# Side-chain changes in a minibinder against ribonuclease VapC

The starting design was a 94-residue minibinder that rested three helices against the bacterial ribonuclease VapC. All structures and outcomes here were computed, not measured in an assay.

Target sequence: MKYMLDTNICVYLIKKKPENVLINLHSNMGDSVAISAITLAELIHGVEASAYPQKNALALNQFLSIVDILPFDDEAAAEYGKICATLRRRGTPIGAMDMLIAAHAKAKGLIIVTNNVREFERIEGLGLENWVSA

Starting design: SDDDDAGSLLNYYFNNGGIGDVDSFSDDEKYRILLMMYELFVKKKLRDEGIKKLDEEIAERYQKQFVEQFSNFNLSEDDMNEIFSLVYDKLISQ

Predicted structure:
């Protein structure tokens, strides 16, 4: 397991199924690709709040059939505490959910796949790739 | 970047079904998408079930599950059977 997808990439895959992202997913799978349970919570909220929750749940479940879901554990929480304190001291906060997801990826030694590289670049020691631009 | 912006973006994408709707894909696009999705689906199923060797009986079970879960793509039975055969042959050869 090498990659964790951020929430925006997941939505892109669920709704657009862009061939370039699927090709990268397929080519980089010697192992599985993961999402955080935090990302799953965001996706389920988006589905439940939508005008067409049954149709969107089908699309979500299709996506969930090809990724692993990692629980947010105490090691991820410890990384979150460090990252949050560091970014607050610098006066460079990022979104709370993005910070939780970044902490989870860092705790597991995973590379974040995102199209929002500017947010995640603020976190030291976090590997990043943008599969949309490639 | 804001928590409200992230929630609003998700709501926008889920409520704008026309963008990325399966019905907007050509049959060729659907075929390419499902070919990749099925391989990923089988690999995940094998990992989840702790199965190290794919065989015809296991593949038949996964094929039925995939057809049911992805039925909204409405790809022809002949195309689906080709996808199943190509992926089976690829995975058995690994």
């Amino acid at each position: 397991m090498k990659y964790m997808l951020d929430t925006n990439i997941c939505v892109y895959l669920i709704k657009k199924k862009p061939e370039n992202v699927l090709i990268n997913l397929h080519s980089n799978m010697g192992d599985s690709v993961a999402i955080s349970a935090i990302t799953l919570a965001e996706l389920i909220h988006g589905v439940e709040a939508s005008a067409y929750p049954q149709k969107n749940a089908l699309a979500l479940n299709q996506f969930l059939s090809i990724v692993d879901i990692l629980p947010f554990d105490d090691e991820a929480a410890a990384e979150y505490g460090k990252i949050c304190a560091t970014l607050r001291r610098r006066g460079t906060p990022i979104g709370a959910m993005d910070m939780l997801i970044a902490a989870h990826a860092k705790a597991k030694g995973l590379i974040i796949v995102t199209n929002n590289v500017r947010e995640f670049e603020r976190i030291e020691g976090l590997g990043l790739e943008n599969w949309v631009s490639a | 970047s804001d928590d409200d912006d992230a929630g609003s973006l998700l709501n926008y994408y889920f409520n704008n079904g026309g963008i990325g709707d399966v019905d907007s894909f050509s049959d060729d696009e659907k075929y390419r998408i499902l070919l990749m999705m099925y391989e990923l689906f089988v690999k995940k199923k094998l990992r989840d079930e702790g199965i190290k060797k794919l065989d015809e009986e296991i593949a038949e079970r996964y094929q039925k599950q995939f057809v049911e879960q992805f039925s909204n793509f409405n790809l022809s039975e002949d195309d689906m059977n080709e996808i199943f055969s190509l992926v089976y042959d690829k995975l058995i050869s690994q």

Binder helix 1 lay against target Val11, Lys15 and Val47. Helix 2 crossed a hydrophobic patch formed by target Leu22, Leu25, Met29 and Ile66, with salt bridges to Glu19 and Asp68 on either side. Helix 3 met target Leu58, Asn61 and Gln62. Each round mutated the best design so far, and only improvements were carried forward.

## Round 1: D3E/K44E/R47M

The D3E/K44E/R47M variant was predicted to bind far less tightly than the starting design. Binder Asp3 had hydrogen-bonded to the backbone of target Ala96, Lys44 had lain along target Ser65 to Val67, and Arg47 had paired with target Asp68. The variant could not be placed reliably, but removing positive charges and adding an acid near Asp68 plausibly hurt.

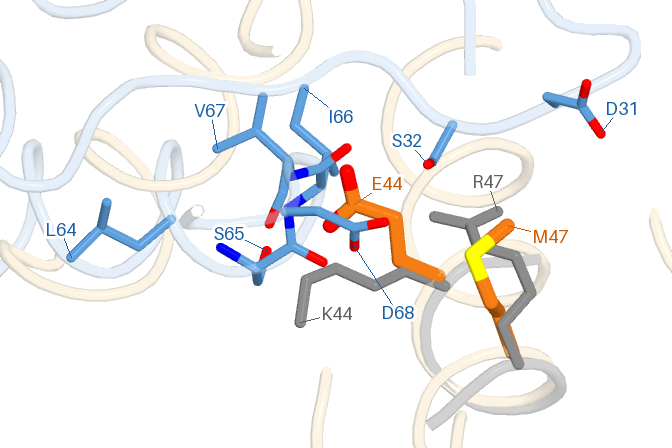
K44E and R47M laid onto the earlier pose near target Ser32, Ile66 and Asp68, with old side chains gray, new ones orange and target residues blue. These views use one predicted model apiece and draw its polar contacts as dashes; the description keeps to bonds found in a majority of the models.

## Round 2: M36Q/N72I

Predicted binding by M36Q/N72I trailed far behind that of the starting design. Binder Met36, which had touched target Leu22 and Ile23, became polar, while Asn72 gave up the amide that hydrogen-bonded to target Gln62. Either could have been costly, and no dependable pose emerged.

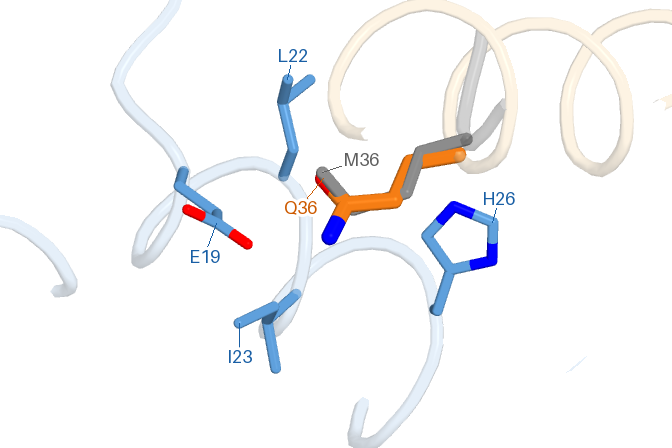
M36Q beside target Leu22, Ile23 and His26.

## Round 3: L10M/M37F/L40F

Modelled binding strength was higher for L10M/M37F/L40F, which became the best design so far. Binder Met10 kept target Thr7 and Val11 but lost Glu42, Phe37 stayed on target Ile66, and Phe40 added target His26 to its neighbors. The rings may have covered the hydrophobic patch better, though no mutation was tested alone.

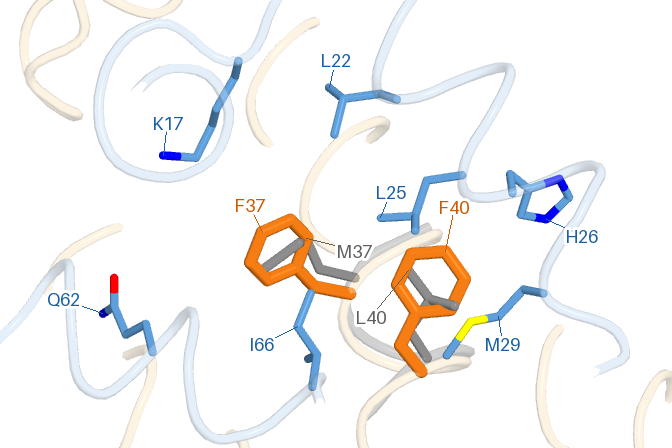
L40F and M37F among target Leu25, His26, Met29 and Ile66.

## Round 4: D2T/R47V

D2T/R47V was a large predicted regression from the best design so far. Binder position 2 had no lasting target contact before or after. Val47 lost arginine's contact with target Ser32 and its salt bridge to Asp68, the likelier cause, since valine is short and uncharged.

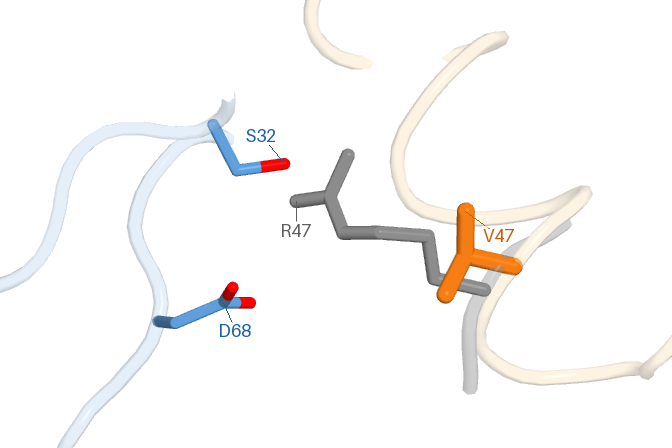
R47V near target Ser32 and Asp68.

## Round 5: F14M/F37T

The F14M/F37T variant was expected to bind much less tightly. Binder Met14 gained target Ser50 but lost Lys15 and the backbone hydrogen bond to Asn56, while Thr37 only grazed target Ile66. Removing both rings probably left these surfaces less well filled.

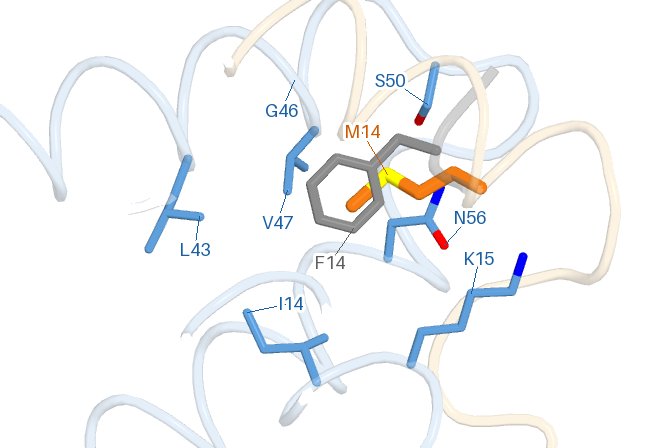
F14M among target Lys15, Val47, Ser50 and Asn56.

## Round 6: G20F/R47H

Computed binding by G20F/R47H fell far short of the best design so far. Binder Gly20 had shared a backbone hydrogen bond with target Lys15, in a loop that may not accommodate phenylalanine. Histidine, shorter than arginine and mostly neutral, seemed a poor partner for target Asp68. Both explanations remained tentative because the variant's placement was uncertain.

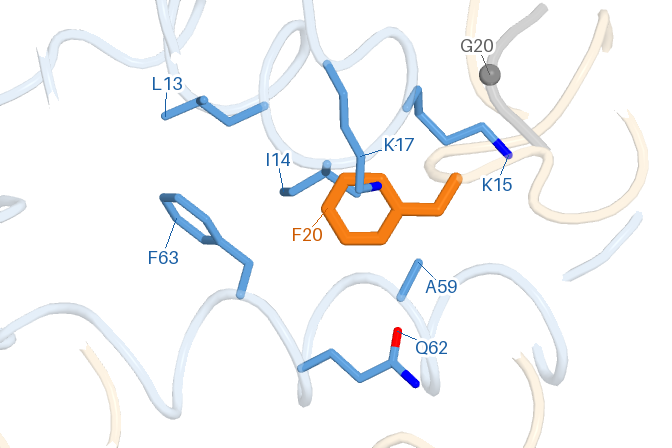
G20F laid onto the earlier pose near target Ile14, Lys15 and Gln62.

## Round 7: K44L

Predicted binding strength was far lower with K44L alone. Binder Leu44 kept target Ile66 and Val67 but lost Ser65, and contacts around target Lys17 rearranged. Lysine's reach, and perhaps its charge near target Asp68, apparently suited this site better than a branched hydrophobic group.

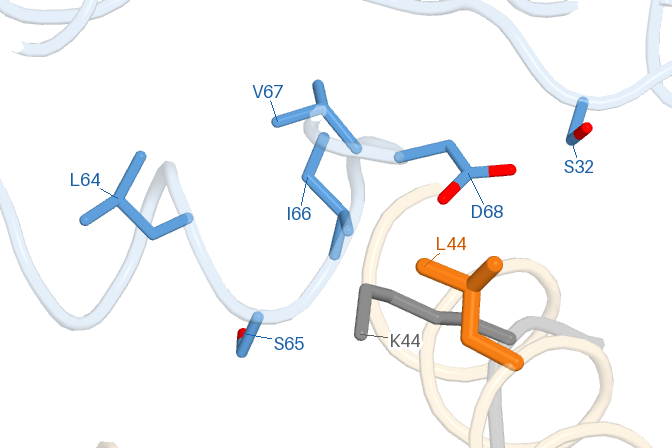
K44L alongside target Ser65, Ile66, Val67 and Asp68.

## Round 8: M36I

M36I was a predicted improvement and was carried forward. Binder Ile36 touched target Leu22 and His26, as methionine had, while binder Phe25 gained contact with target Lys16. With the direct partners unchanged, the benefit may have come from a stiffer hydrophobic side chain, which loses less freedom on burial.

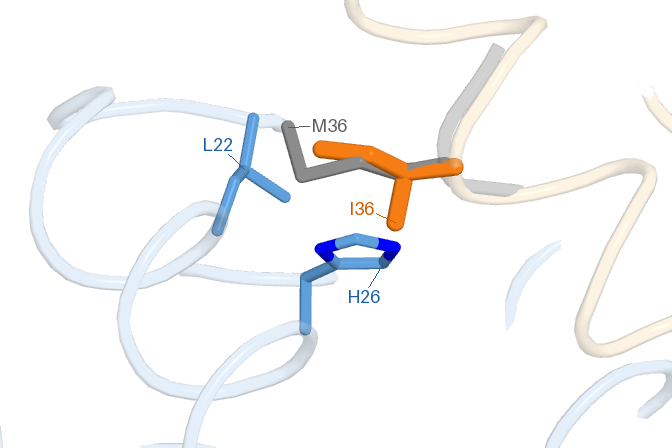
M36I against target Leu22 and His26.

## Round 9: Y13F/G17L/Q69N

The Y13F/G17L/Q69N variant was modelled as binding less tightly than the best design so far. Binder Phe13 lost packing against target Tyr12 and Lys15, although its backbone hydrogen-bonded to Lys15 and binder Leu17 leaned on that lysine. The shorter Asn69 lost the hydrogen bond to target Asn61, and binder Phe14 lost its bond to target Asn56. The losses apparently outweighed the gains.

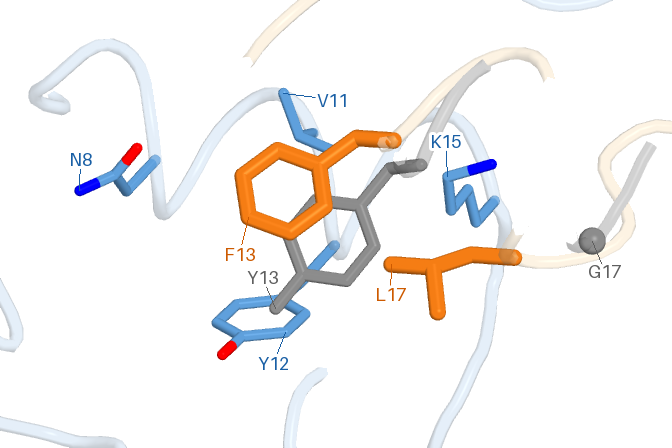
Y13F and G17L near target Val11, Tyr12 and Lys15.

## Round 10: F25V/F73V

Predicted binding by F25V/F73V lagged far behind. Binder Phe25 had covered target Lys16 and Lys17, and Phe73 had also met Lys16. Val25 kept only Lys16, and Val73 made no consistent contact. Aromatic rings can lie along the hydrocarbon stem of lysine, and valine was probably too small to substitute.

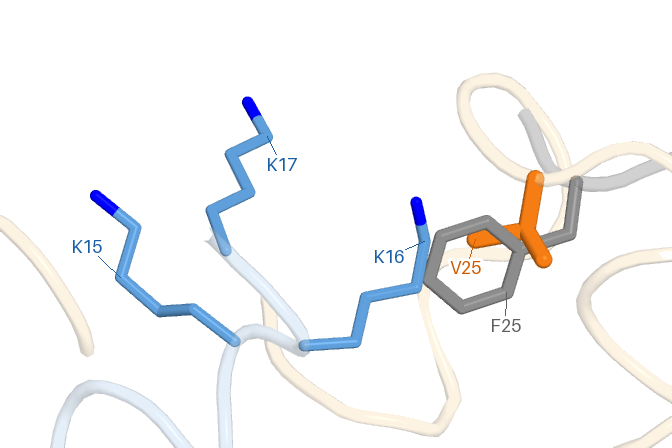
F25V beside target Lys15, Lys16 and Lys17.

## Round 11: N11L/R32L/F70A

Computed binding strength was much lower for N11L/R32L/F70A. Binder Asn11 had only brushed the target, whereas Arg32 had formed a salt bridge with target Glu19 and Phe70 had rested on target Gln62. The latter two losses seemed likelier causes, but there was no trustworthy pose to check.

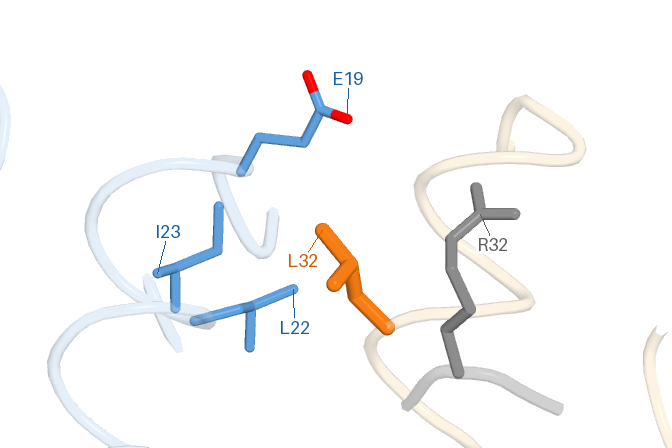
R32L near target Glu19, Leu22 and Ile23.

## Round 12: I19D/F40L

I19D/F40L improved predicted binding, and both mutations were kept. The restored binder Leu40 exchanged target His26 and Asp31 for Leu25, and binder Phe37 gained target Leu22, so the smaller residue may have let helix 2 settle better. Asp19 gave up isoleucine's contacts with target Ile14, Lys15 and Asn56, a loss that did not explain the improvement.

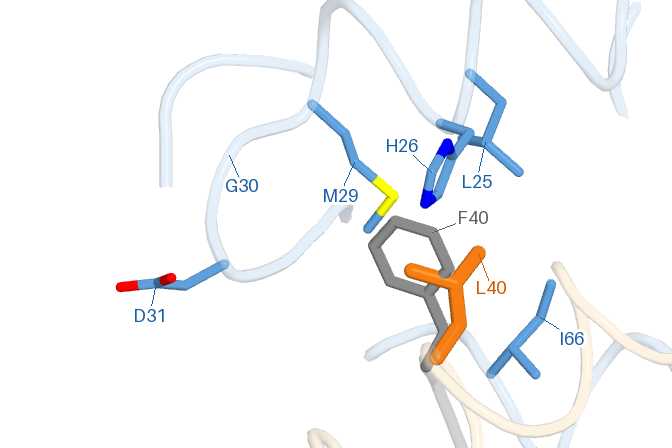
F40L among target Leu25, His26, Met29 and Ile66.

## Round 13: S24Q/F37W/K44Y

The S24Q/F37W/K44Y variant was predicted to bind less tightly than the best design so far. Binder Gln24 hydrogen-bonded to target Lys17, Trp37 added target Leu13, Gln62 and Phe63, and Tyr44 hydrogen-bonded to target Asp68. These added contacts did not account for the decline, though crowding or the lost lysine charge might have.

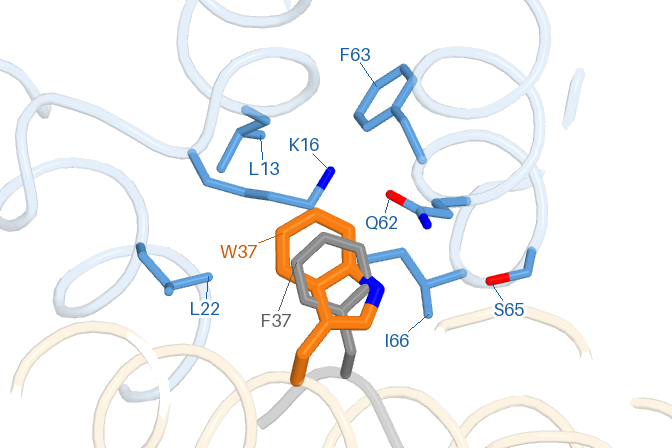
F37W among target Leu13, Lys16, Leu22, Phe63 and Ile66.

## Round 14: F70L

Modelled binding by F70L trailed the best design so far by a wide margin. Binder Leu70 scarcely reached target Gln62. In helix 1, binder Leu9 lost target Val11 and Tyr12, and Tyr13 lost its backbone hydrogen bond to target Lys15, suggesting that the ring helped seat the binder as a whole.

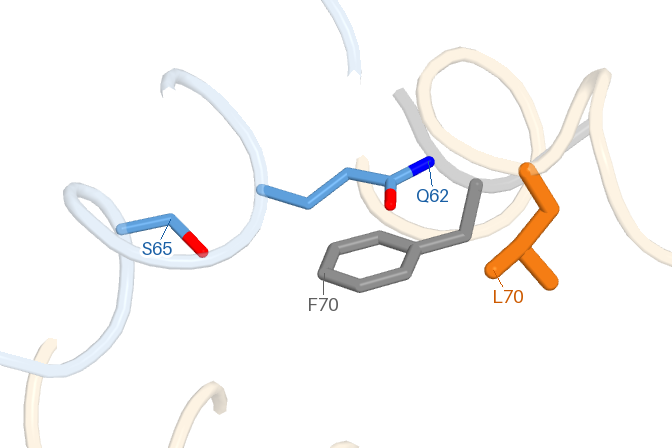
F70L near target Gln62 and Ser65.

## Round 15: D4E/Q69M

Predicted binding strength for D4E/Q69M was about level with the best design so far, and neither mutation was kept. Binder Glu4 made a backbone hydrogen bond to target Asn8. Met69 traded the hydrogen bond to target Asn61 for packing against Gln62 and Ser65, possibly an even exchange.

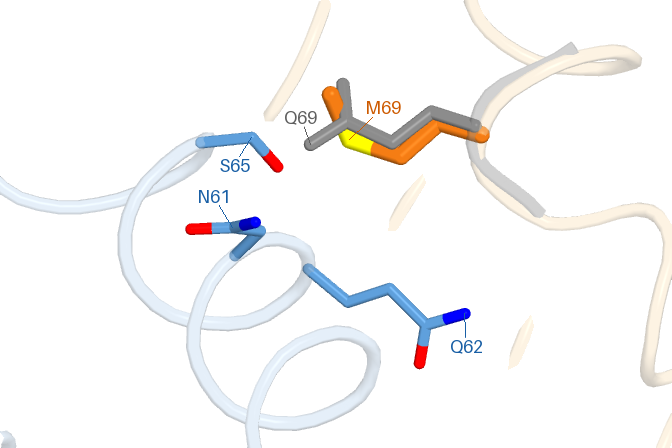
Q69M beside target Asn61, Gln62 and Ser65.

## Round 16: Y13W/F70L

Y13W/F70L was a large computed regression. Binder Trp13 held target Lys15 but lost Val11 and Tyr12, and Leu70 again hardly met target Gln62. Because F70L alone had been very costly, the tryptophan's share could not be judged.

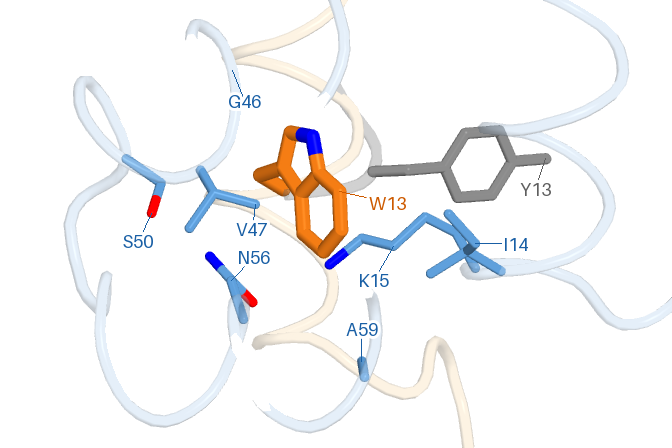
Y13W with target Ile14, Lys15, Val47 and Asn56.

## Round 17: F37Y/R47K/Q69L

The F37Y/R47K/Q69L variant was expected to bind about as tightly as the best design so far and was not carried forward. Binder Tyr37 kept the ring's contacts, added target Phe63 and hydrogen-bonded to the backbone of Leu13. Lys47 preserved the salt bridge to target Asp68, and Leu69 kept the backbone hydrogen bond to target Gln62. The essential chemistry seemed intact.

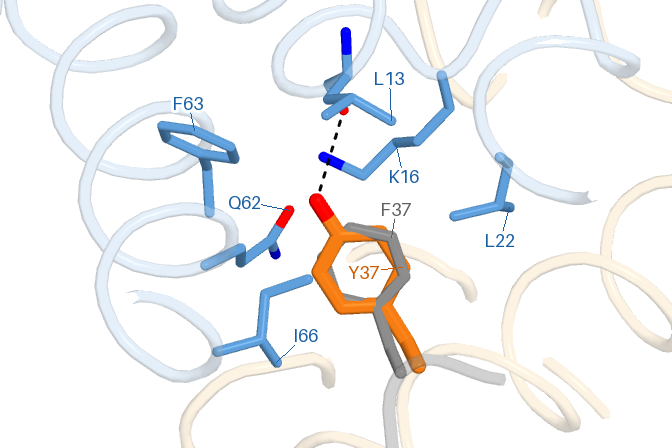
F37Y among target Leu13, Leu22, Phe63 and Ile66.

## The best design and what the target favors

The best design came from round 12. It differed from the start by L10M/I19D/M36I/M37F and was predicted to bind far more tightly, with a confidently modelled interface.

Final design: SDDDDAGSLMNYYFNNGGDGDVDSFSDDEKYRILLIFYELFVKKKLRDEGIKKLDEEIAERYQKQFVEQFSNFNLSEDDMNEIFSLVYDKLISQ

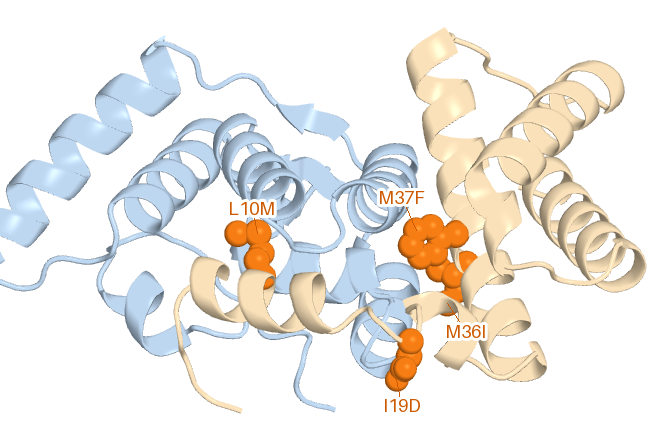
The final complex, with the target pale blue, the binder pale orange and side chains that differ from the start as orange spheres.

The predictions favored a hydrophobic face on binder helix 2, with Ile36, Phe37 and Leu40 over target Leu22, Leu25, Met29 and Ile66. Of these, only Ile36 showed a benefit in isolation, and tyrosine appeared tolerable at 37. Flanking positive charges were also favored: Arg32 facing target Glu19, Lys44 along target Ser65 to Val67, and arginine or possibly lysine at 47 facing target Asp68.

Elsewhere, the predictions favored binder Phe70 on target Gln62 and, judging from combined mutations, Tyr13, Phe14, Phe25 and Phe73 around target Lys15 to Lys17. Binder position 69 seemed to accept methionine or leucine. The changes to avoid were shrinking those aromatic residues, removing the flanking charges and putting small or flexible polar groups on the hydrophobic patch. Extra contacts alone did not ensure stronger predicted binding.